# Design review: a nanobody against acyl carrier protein

The target was acyl carrier protein from Alphaproteobacteria.

Target sequence: METVDQEVRSRISAALQEIVGRPVAVADETDIVNDLGLDSLAIMNFVMALEDEYDISMPLDRMAEVQTVGDLVRTIEELRGDSRK

Starting nanobody, numbered sequentially along the chain: QVQLVESGGGLVQPGGSLRLSCAASRSWFPIFDHGWYRQAPGKERESVASHDVGGETSYADSVKGRFTISRDNAKNTVYLQMNSLKPEDTAVYYCTTEYVRYGVRSWGQGTQVTVSS

The predicted pose of the binder on its target:
């Protein structure tokens, strides 16, 4: 039942929960850097956790294009090669 | 690639002050280490100040007590406040960012600071 997009969204929420210590609800339009009240270290830990989870490296030019959760989901799918269209 | 644009350089008398700014592209600014380097004519580029993700700062001995690095994550901007400027501070000043996990450093194009009477 879970789509590839939904699986990635679930893991983003889980990674945020691990960093914050509480459940975190996210929408595609959520700006992780600015909307969730996270400090710089928490944001860095979140990025590192996703890179480890998906065995990917987030290049700086790709990160410049990512603002929202929806952007992040698409970028993760592209970097790990999940082209399911 | 992160784009870095320095501003605030210029000509100033000894003992004067300048504040340099470095505007970065808006994405994920808080996760980078930031810094300032400088290069005087005929010398190697040297580190001046750094500000890590955790907020720890460090300075070259030659500028301690005179220069202050800071950052404003909401504005994606790093600052270098330079006080009590000396002719020896004359250089091109470069802003940098680094994602510590991969060691990839980006550089601005530089801004000239000239300290002379």
């Amino acid at each position: 039942m879970e789509t590839v997009d939904q699986e990635v969204r679930s893991r983003i929420s889980a990674a945020l929960q691990e960093i914050v210590g509480r459940p975190v609800a996210v929408a595609d339009e959520t700006d992780i850097v600015n909307d969730l009240g996270l400090d710089s270290l928490a944001i860095m830990n979140f990025v590192m956790a996703l890179e480890d989870e998906y065995d990917i490296s987030m290049p700086l030019d790709r990160m410049a294009e990512v603002q929202t959760v929806g952007d992040l989901v698409r970028t993760i799918e592209e970097l790990r090669g999940d082209s399911r269209k | 690639q992160v784009q870095l644009v320095e501003s605030g350089g210029g000509l100033v008398q000894p003992g004067g002050s300048l504040r340099l700014s470095c505007a970065a592209s808006r994405s994920w600014f808080p996760i980078f280490d930031h810094g300032w380097y400088r290069q005087a004519p005929g010398k190697e580029r040297e580190s001046v100040a750094s500000h890590d993700v955790g907020g720890e700062t460090s300075y070259a001995d030659s500028v301690k007590g005179r220069f202050t690095i800071s950052r404003d994550n909401a504005k994606n901007t790093v600052y270098l406040q330079m006080n009590s400027l000396k002719p020896e501070d004359t250089a091109v000043y470069y802003c940098t960012t680094e994602y510590v996990r991969y060691g990839v450093r980006s550089w601005g194009q530089g801004t000239q600071v000239t300290v002379s009477s």

All structures and binding outcomes described here were computed predictions, not measurements.

## The CDR2 contact and the CDR3 flank

In round 1, V53W+V104E+S106R made the nanobody a far better predicted binder, and all three mutations were kept. In CDR2, W53 covered the same target residues as valine had, S40, L41 and M44, with a larger surface. In CDR3, E104 retained the contact with target L60, hydrogen-bonded to its backbone and reached P59. Where serine had only grazed the target, R106 lay against L60 and formed a salt bridge with D61. Binder R101 lost several contacts, but added burial and charge pairing may have outweighed that loss.

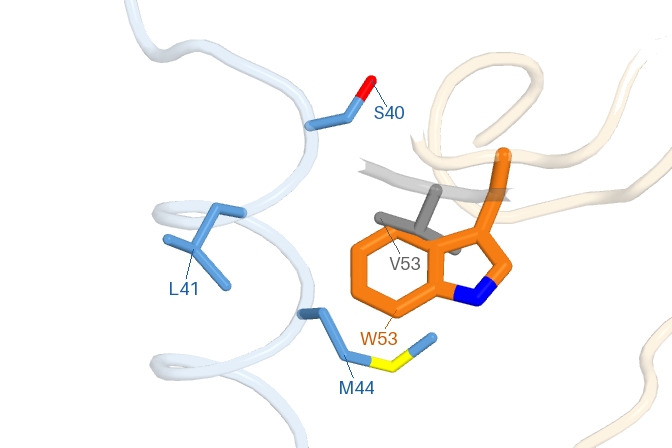
V53W beside target S40, L41 and M44, with the old side chain gray, the new one orange and target residues blue. Dashes in these pictures mark polar contacts in a single prediction; the text goes by what most predictions agree on, which may be fewer bonds.

## CDR1 and CDR3 on the hydrophobic face

Round 2 tried W28F+Y99N, and computed binding went down relative to the best design so far. F28 stayed among the target's nonpolar side chains but, lacking the indole NH, lost tryptophan's hydrogen bonds to the backbone of M63 and V66. N99 kept target L60 but let go of P59, and binder Y102 lost its hold on M58 and P59. Either mutation could have been responsible.

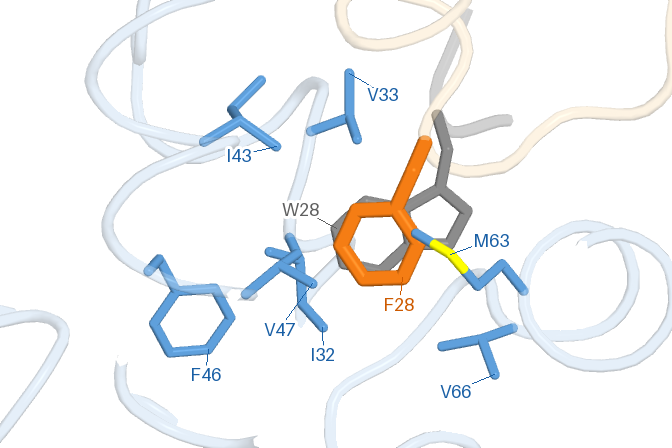
W28F among target I32, V33, I43, V47, M63 and V66.

With S27Q+I31V+Y102I+R106Y in round 3, predicted affinity was far lower. No reliable pose emerged, leaving only the old contacts as clues. Binder I31 had rested on target I43 and M44, while S27 and Y102 had hydrogen-bonded to the target. Tyrosine at 106 also could not replace arginine's charge opposite target D61.

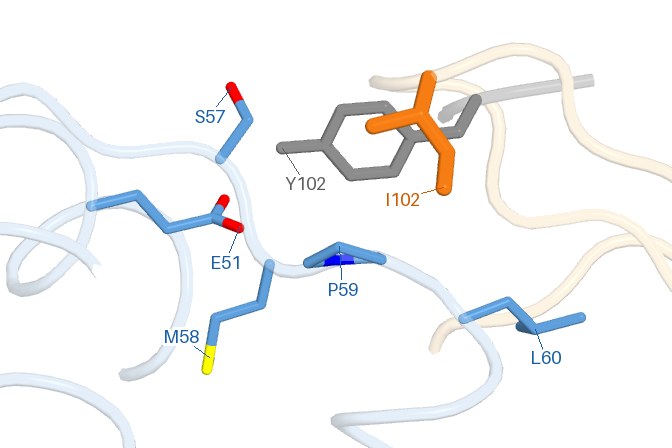
Y102I near target E51, S57, M58 and P59.

Round 4 introduced P30Q+F32T+Y99V, which was predicted to destabilize the complex greatly. The nanobody could not be placed with confidence. Its P30 had fitted against target V33, S40 and I43, and both aromatic residues had touched L60, so removing all three rings plausibly left too little nonpolar contact.

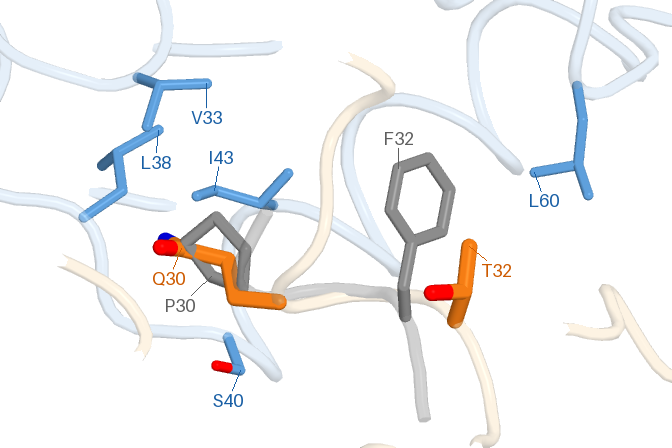
P30Q+F32T with target V33, S40, I43 and L60.

In round 5, E56S+Y99W+R101Q+Y102T made the modelled interaction stronger, and this became the best design so far. Tyrosine 99 had lain on target P59 and L60; tryptophan spanned M44, V47, L60 and M63 and hydrogen-bonded to the M58 backbone. Q101 traded arginine's salt bridge with target E51 for a hydrogen bond, T102 gave up most of tyrosine's contacts, and position 56 had no steady contact before or after. W99's broad hydrophobic reach was a likely contributor, though it was not tested alone.

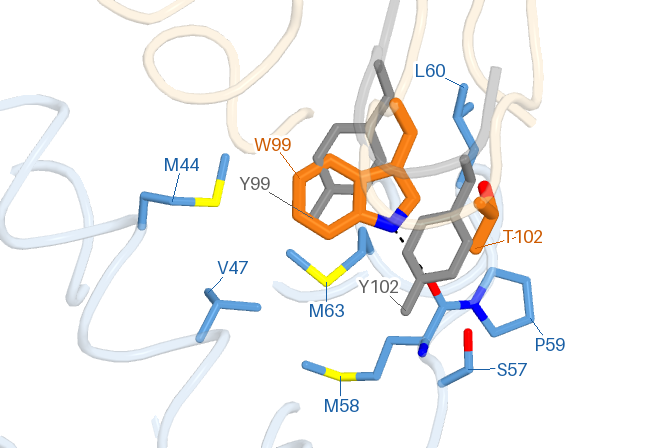
Y99W+Y102T against target M44, V47, M58, P59, L60 and M63.

## Around target L60 and A64

F32L+R106S, in round 6, left predicted affinity about the same and was not adopted. L32 settled against target L60, which phenylalanine had by then only brushed, and binder I31 reached M63. S106 lost the salt bridge to target D61 and most of the L60 contact. Gain and loss may have cancelled.

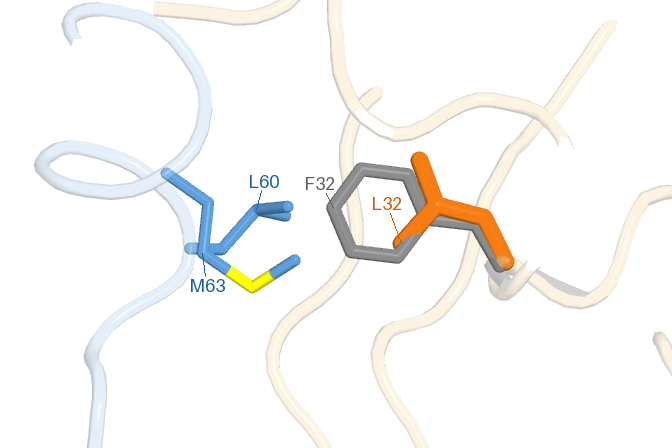
F32L next to target L60 and M63.

Round 7 combined F32L+T102V+E104A and gave a far poorer predicted binder, with no dependable pose. Of the replaced residues, only E104 had been closely engaged, touching target P59 and L60 and bonding to the L60 backbone. Shortening it to alanine was therefore a plausible but unproven cause.

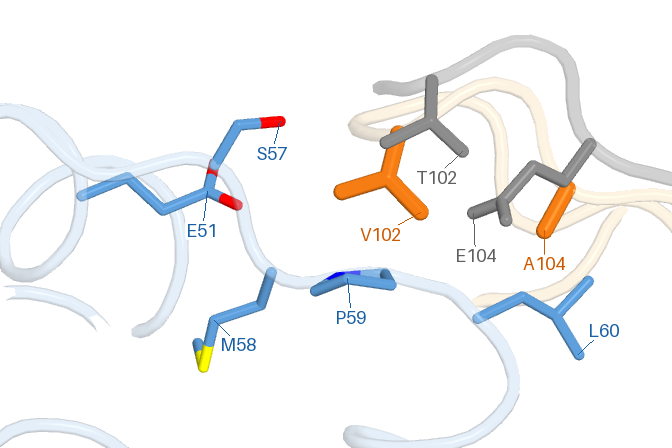
T102V+E104A laid onto the earlier design's pose, near target E51, S57, M58, P59 and L60.

After R26T+F32L in round 8, computed binding went up, and both mutations were carried forward. Arginine 26 had hydrogen-bonded to target Q67, whereas the shorter threonine sat against A64, which binder V2 no longer touched. L32 again met target L60, and I31 again reached M63. Unlike in round 6, the D61 salt bridge remained, which may have let this closer fit pay off, although T26 could also have helped.

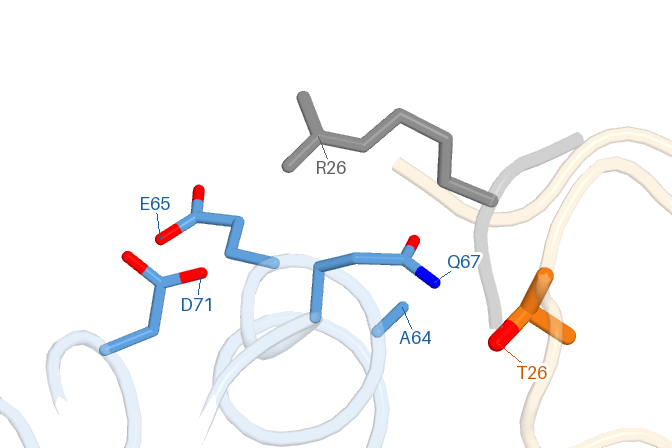
R26T near target A64, E65, Q67 and D71.

## The nonpolar core and the CDR3 tip

Round 9 tested W28F+W99E, and the modelled interaction became far weaker. The pose was uncertain. Both tryptophans had combined extensive nonpolar contact with hydrogen bonds to the target backbone. Neither new side chain could donate such a bond, and glutamate would have brought a charge toward target M44, V47, L60 and M63, where burying it was probably costly.

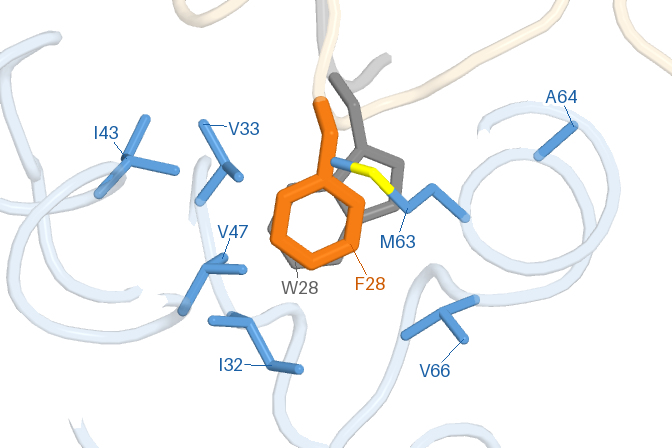
W28F surrounded by target I32, V33, I43, V47, M63 and V66.

In round 10, T102Y+R106S sent computed binding sharply down. Y102 regained a hydrogen bond to target E51 and contact with S57 and M58. Target D61, however, lost both its salt bridge to position 106 and its hydrogen bond to the backbone of binder V2. Because R106S had been tolerated alongside F32L in round 6, the contacts did not fully explain so large a drop.

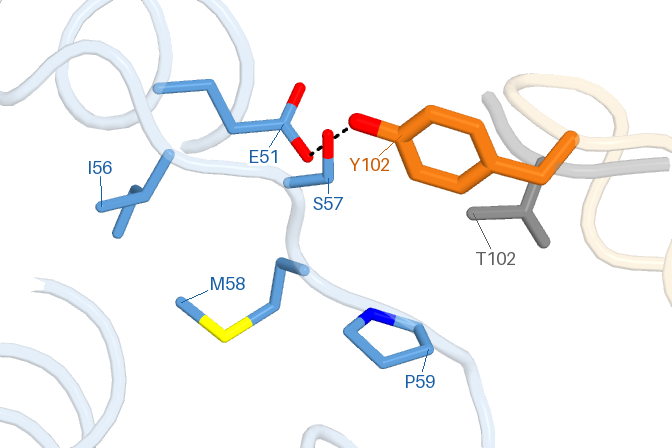
T102Y beside target E51, S57, M58 and P59.

W28L+W99Y, in round 11, produced a poorer predicted binder. L28 touched only target M63 and V66, giving up I32, V33, I43 and V47. Y99 held target M44 and M63 but not V47 or L60. Both positions lost their hydrogen bonds to the target backbone, and new ones from binder T26 and S27 apparently did not compensate.

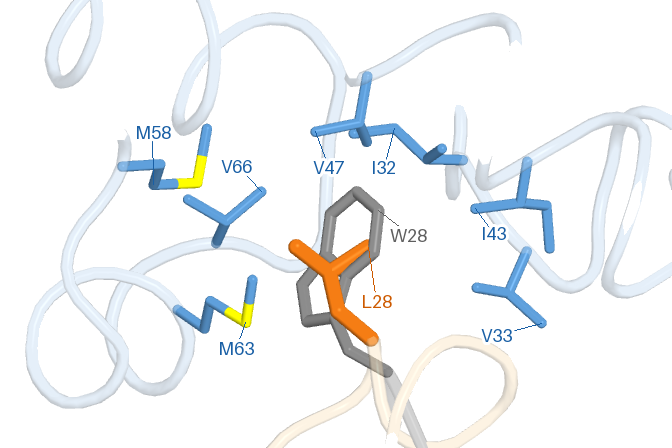
W28L with target I32, V33, I43, V47, M63 and V66.

## CDR1 and the polar rim

Round 12 brought S27D+P30L+W99F, with essentially no change in computed binding, so the best design so far stood. D27 gained a hydrogen bond to target N34 but sat near the like-charged D31. L30 preserved proline's backbone hydrogen bond to target S40 and touched I43 instead of V33. F99 kept only target L60 and M63, while binder Q101 picked up M44. Gains elsewhere may have offset the smaller ring.

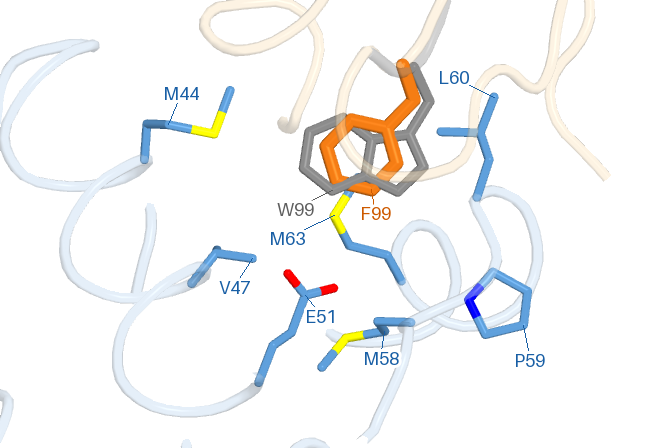
W99F facing target M44, V47, M58, L60 and M63.

For I31V+L32S+R106G in round 13, predicted affinity was much lower, and no trustworthy pose was found. Every mutation shortened a contacting side chain: I31 had touched target S40, I43, M44 and M63, while L32 and R106 had both covered L60. Exposing that surface and removing the partner of target D61 probably compounded each other.

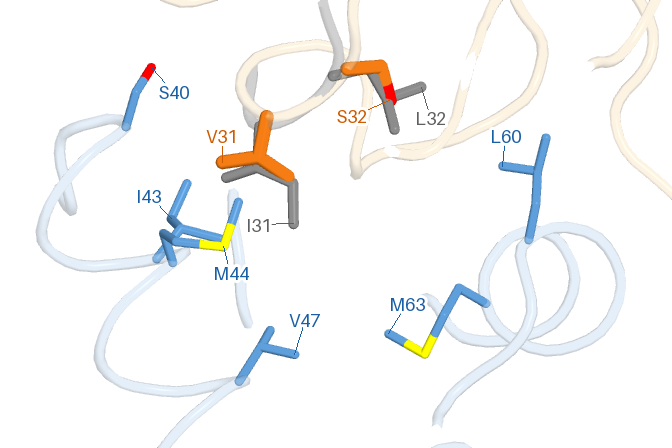
I31V+L32S near target S40, I43, M44, L60 and M63.

Round 14's S27K+L32I was predicted to destabilize the complex. K27 engaged the target far more than serine had, with a salt bridge to D31 and hydrogen bonds to Q67. Meanwhile, the β-branched isoleucine at binder position 32 touched target M63 instead of L60, and binder I31 lost M63. Polar gains at the rim, where water competes, may have been worth less than the nonpolar fit that was disturbed.

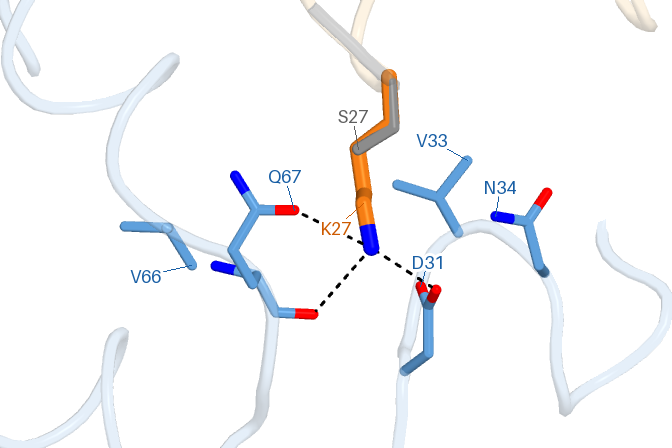
S27K beside target D31, V33, N34 and Q67.

## Across the target helices

In round 15, W28P+W53F+W99L weakened the modelled interaction greatly. F53 retained tryptophan's target partners, S40, L41 and M44. In contrast, P28 merely grazed target A64, and L99 reached only L60. The lost packing and hydrogen bonds pointed to positions 28 and 99 as the likelier causes.

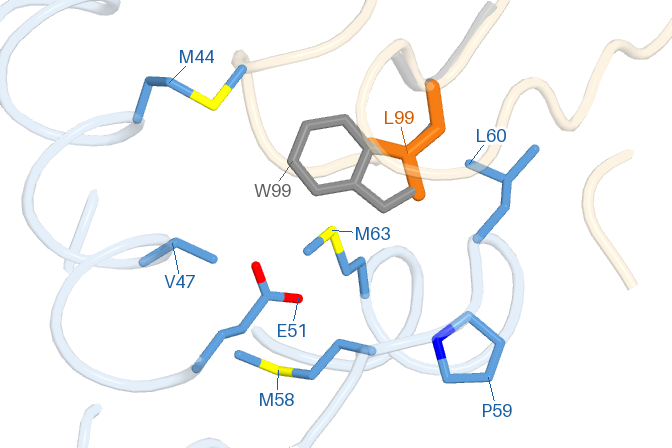
W99L opposite target M44, V47, M58, L60 and M63.

Round 16 applied T26L+P30N+W99M+T102I and yielded a far poorer predicted binder, whose placement was unreliable. Methionine lacked the flat ring and NH with which W99 had engaged the target, and asparagine put a flexible, polar residue where P30 had met target V33 and S40. The four mutations' effects could not be separated.

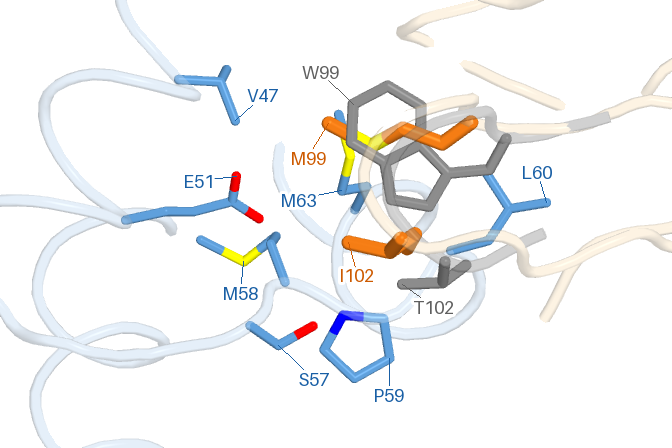
W99M+T102I near target V47, E51, S57, M58, L60 and M63.

## The whole interface

The best design overall came from round 8. It carried R26T+F32L+V53W+E56S+Y99W+R101Q+Y102T+V104E+S106R, had a confidently modelled interface and was a far better predicted binder than the starting nanobody.

Final sequence: QVQLVESGGGLVQPGGSLRLSCAASTSWFPILDHGWYRQAPGKERESVASHDWGGSTSYADSVKGRFTISRDNAKNTVYLQMNSLKPEDTAVYYCTTEWVQTGERRWGQGTQVTVSS

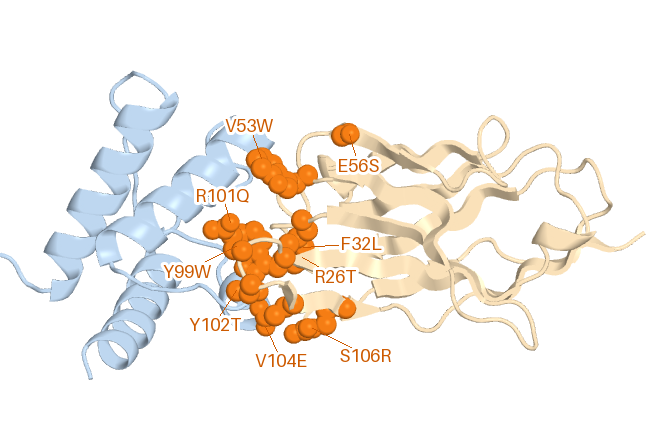
The final complex, with the target pale blue, the binder pale orange and side chains that differ from the start as orange spheres.

The predictions favored tryptophan at binder positions 28 and 99, covering the target's hydrophobic face around I43, M44, V47, L60 and M63 while hydrogen-bonding to its backbone. Phenylalanine at 99 was tolerated in one combination. Around this core, they favored nonpolar residues at 30, 31 and 32, with proline, isoleucine and leucine in the best design, and W53 over target S40, L41 and M44. At the edges, the preferred arrangement had T26 on target A64, Q101 bonding to E51, E104 bonding to the L60 backbone and R106 pairing with D61.

The predictions disfavored combinations that shrank W28, put a polar or aliphatic side chain at 99, trimmed I31 or E104, or traded nonpolar fit for polar contacts at the rim. Since every round changed several residues, these preferences were better supported as a set than position by position.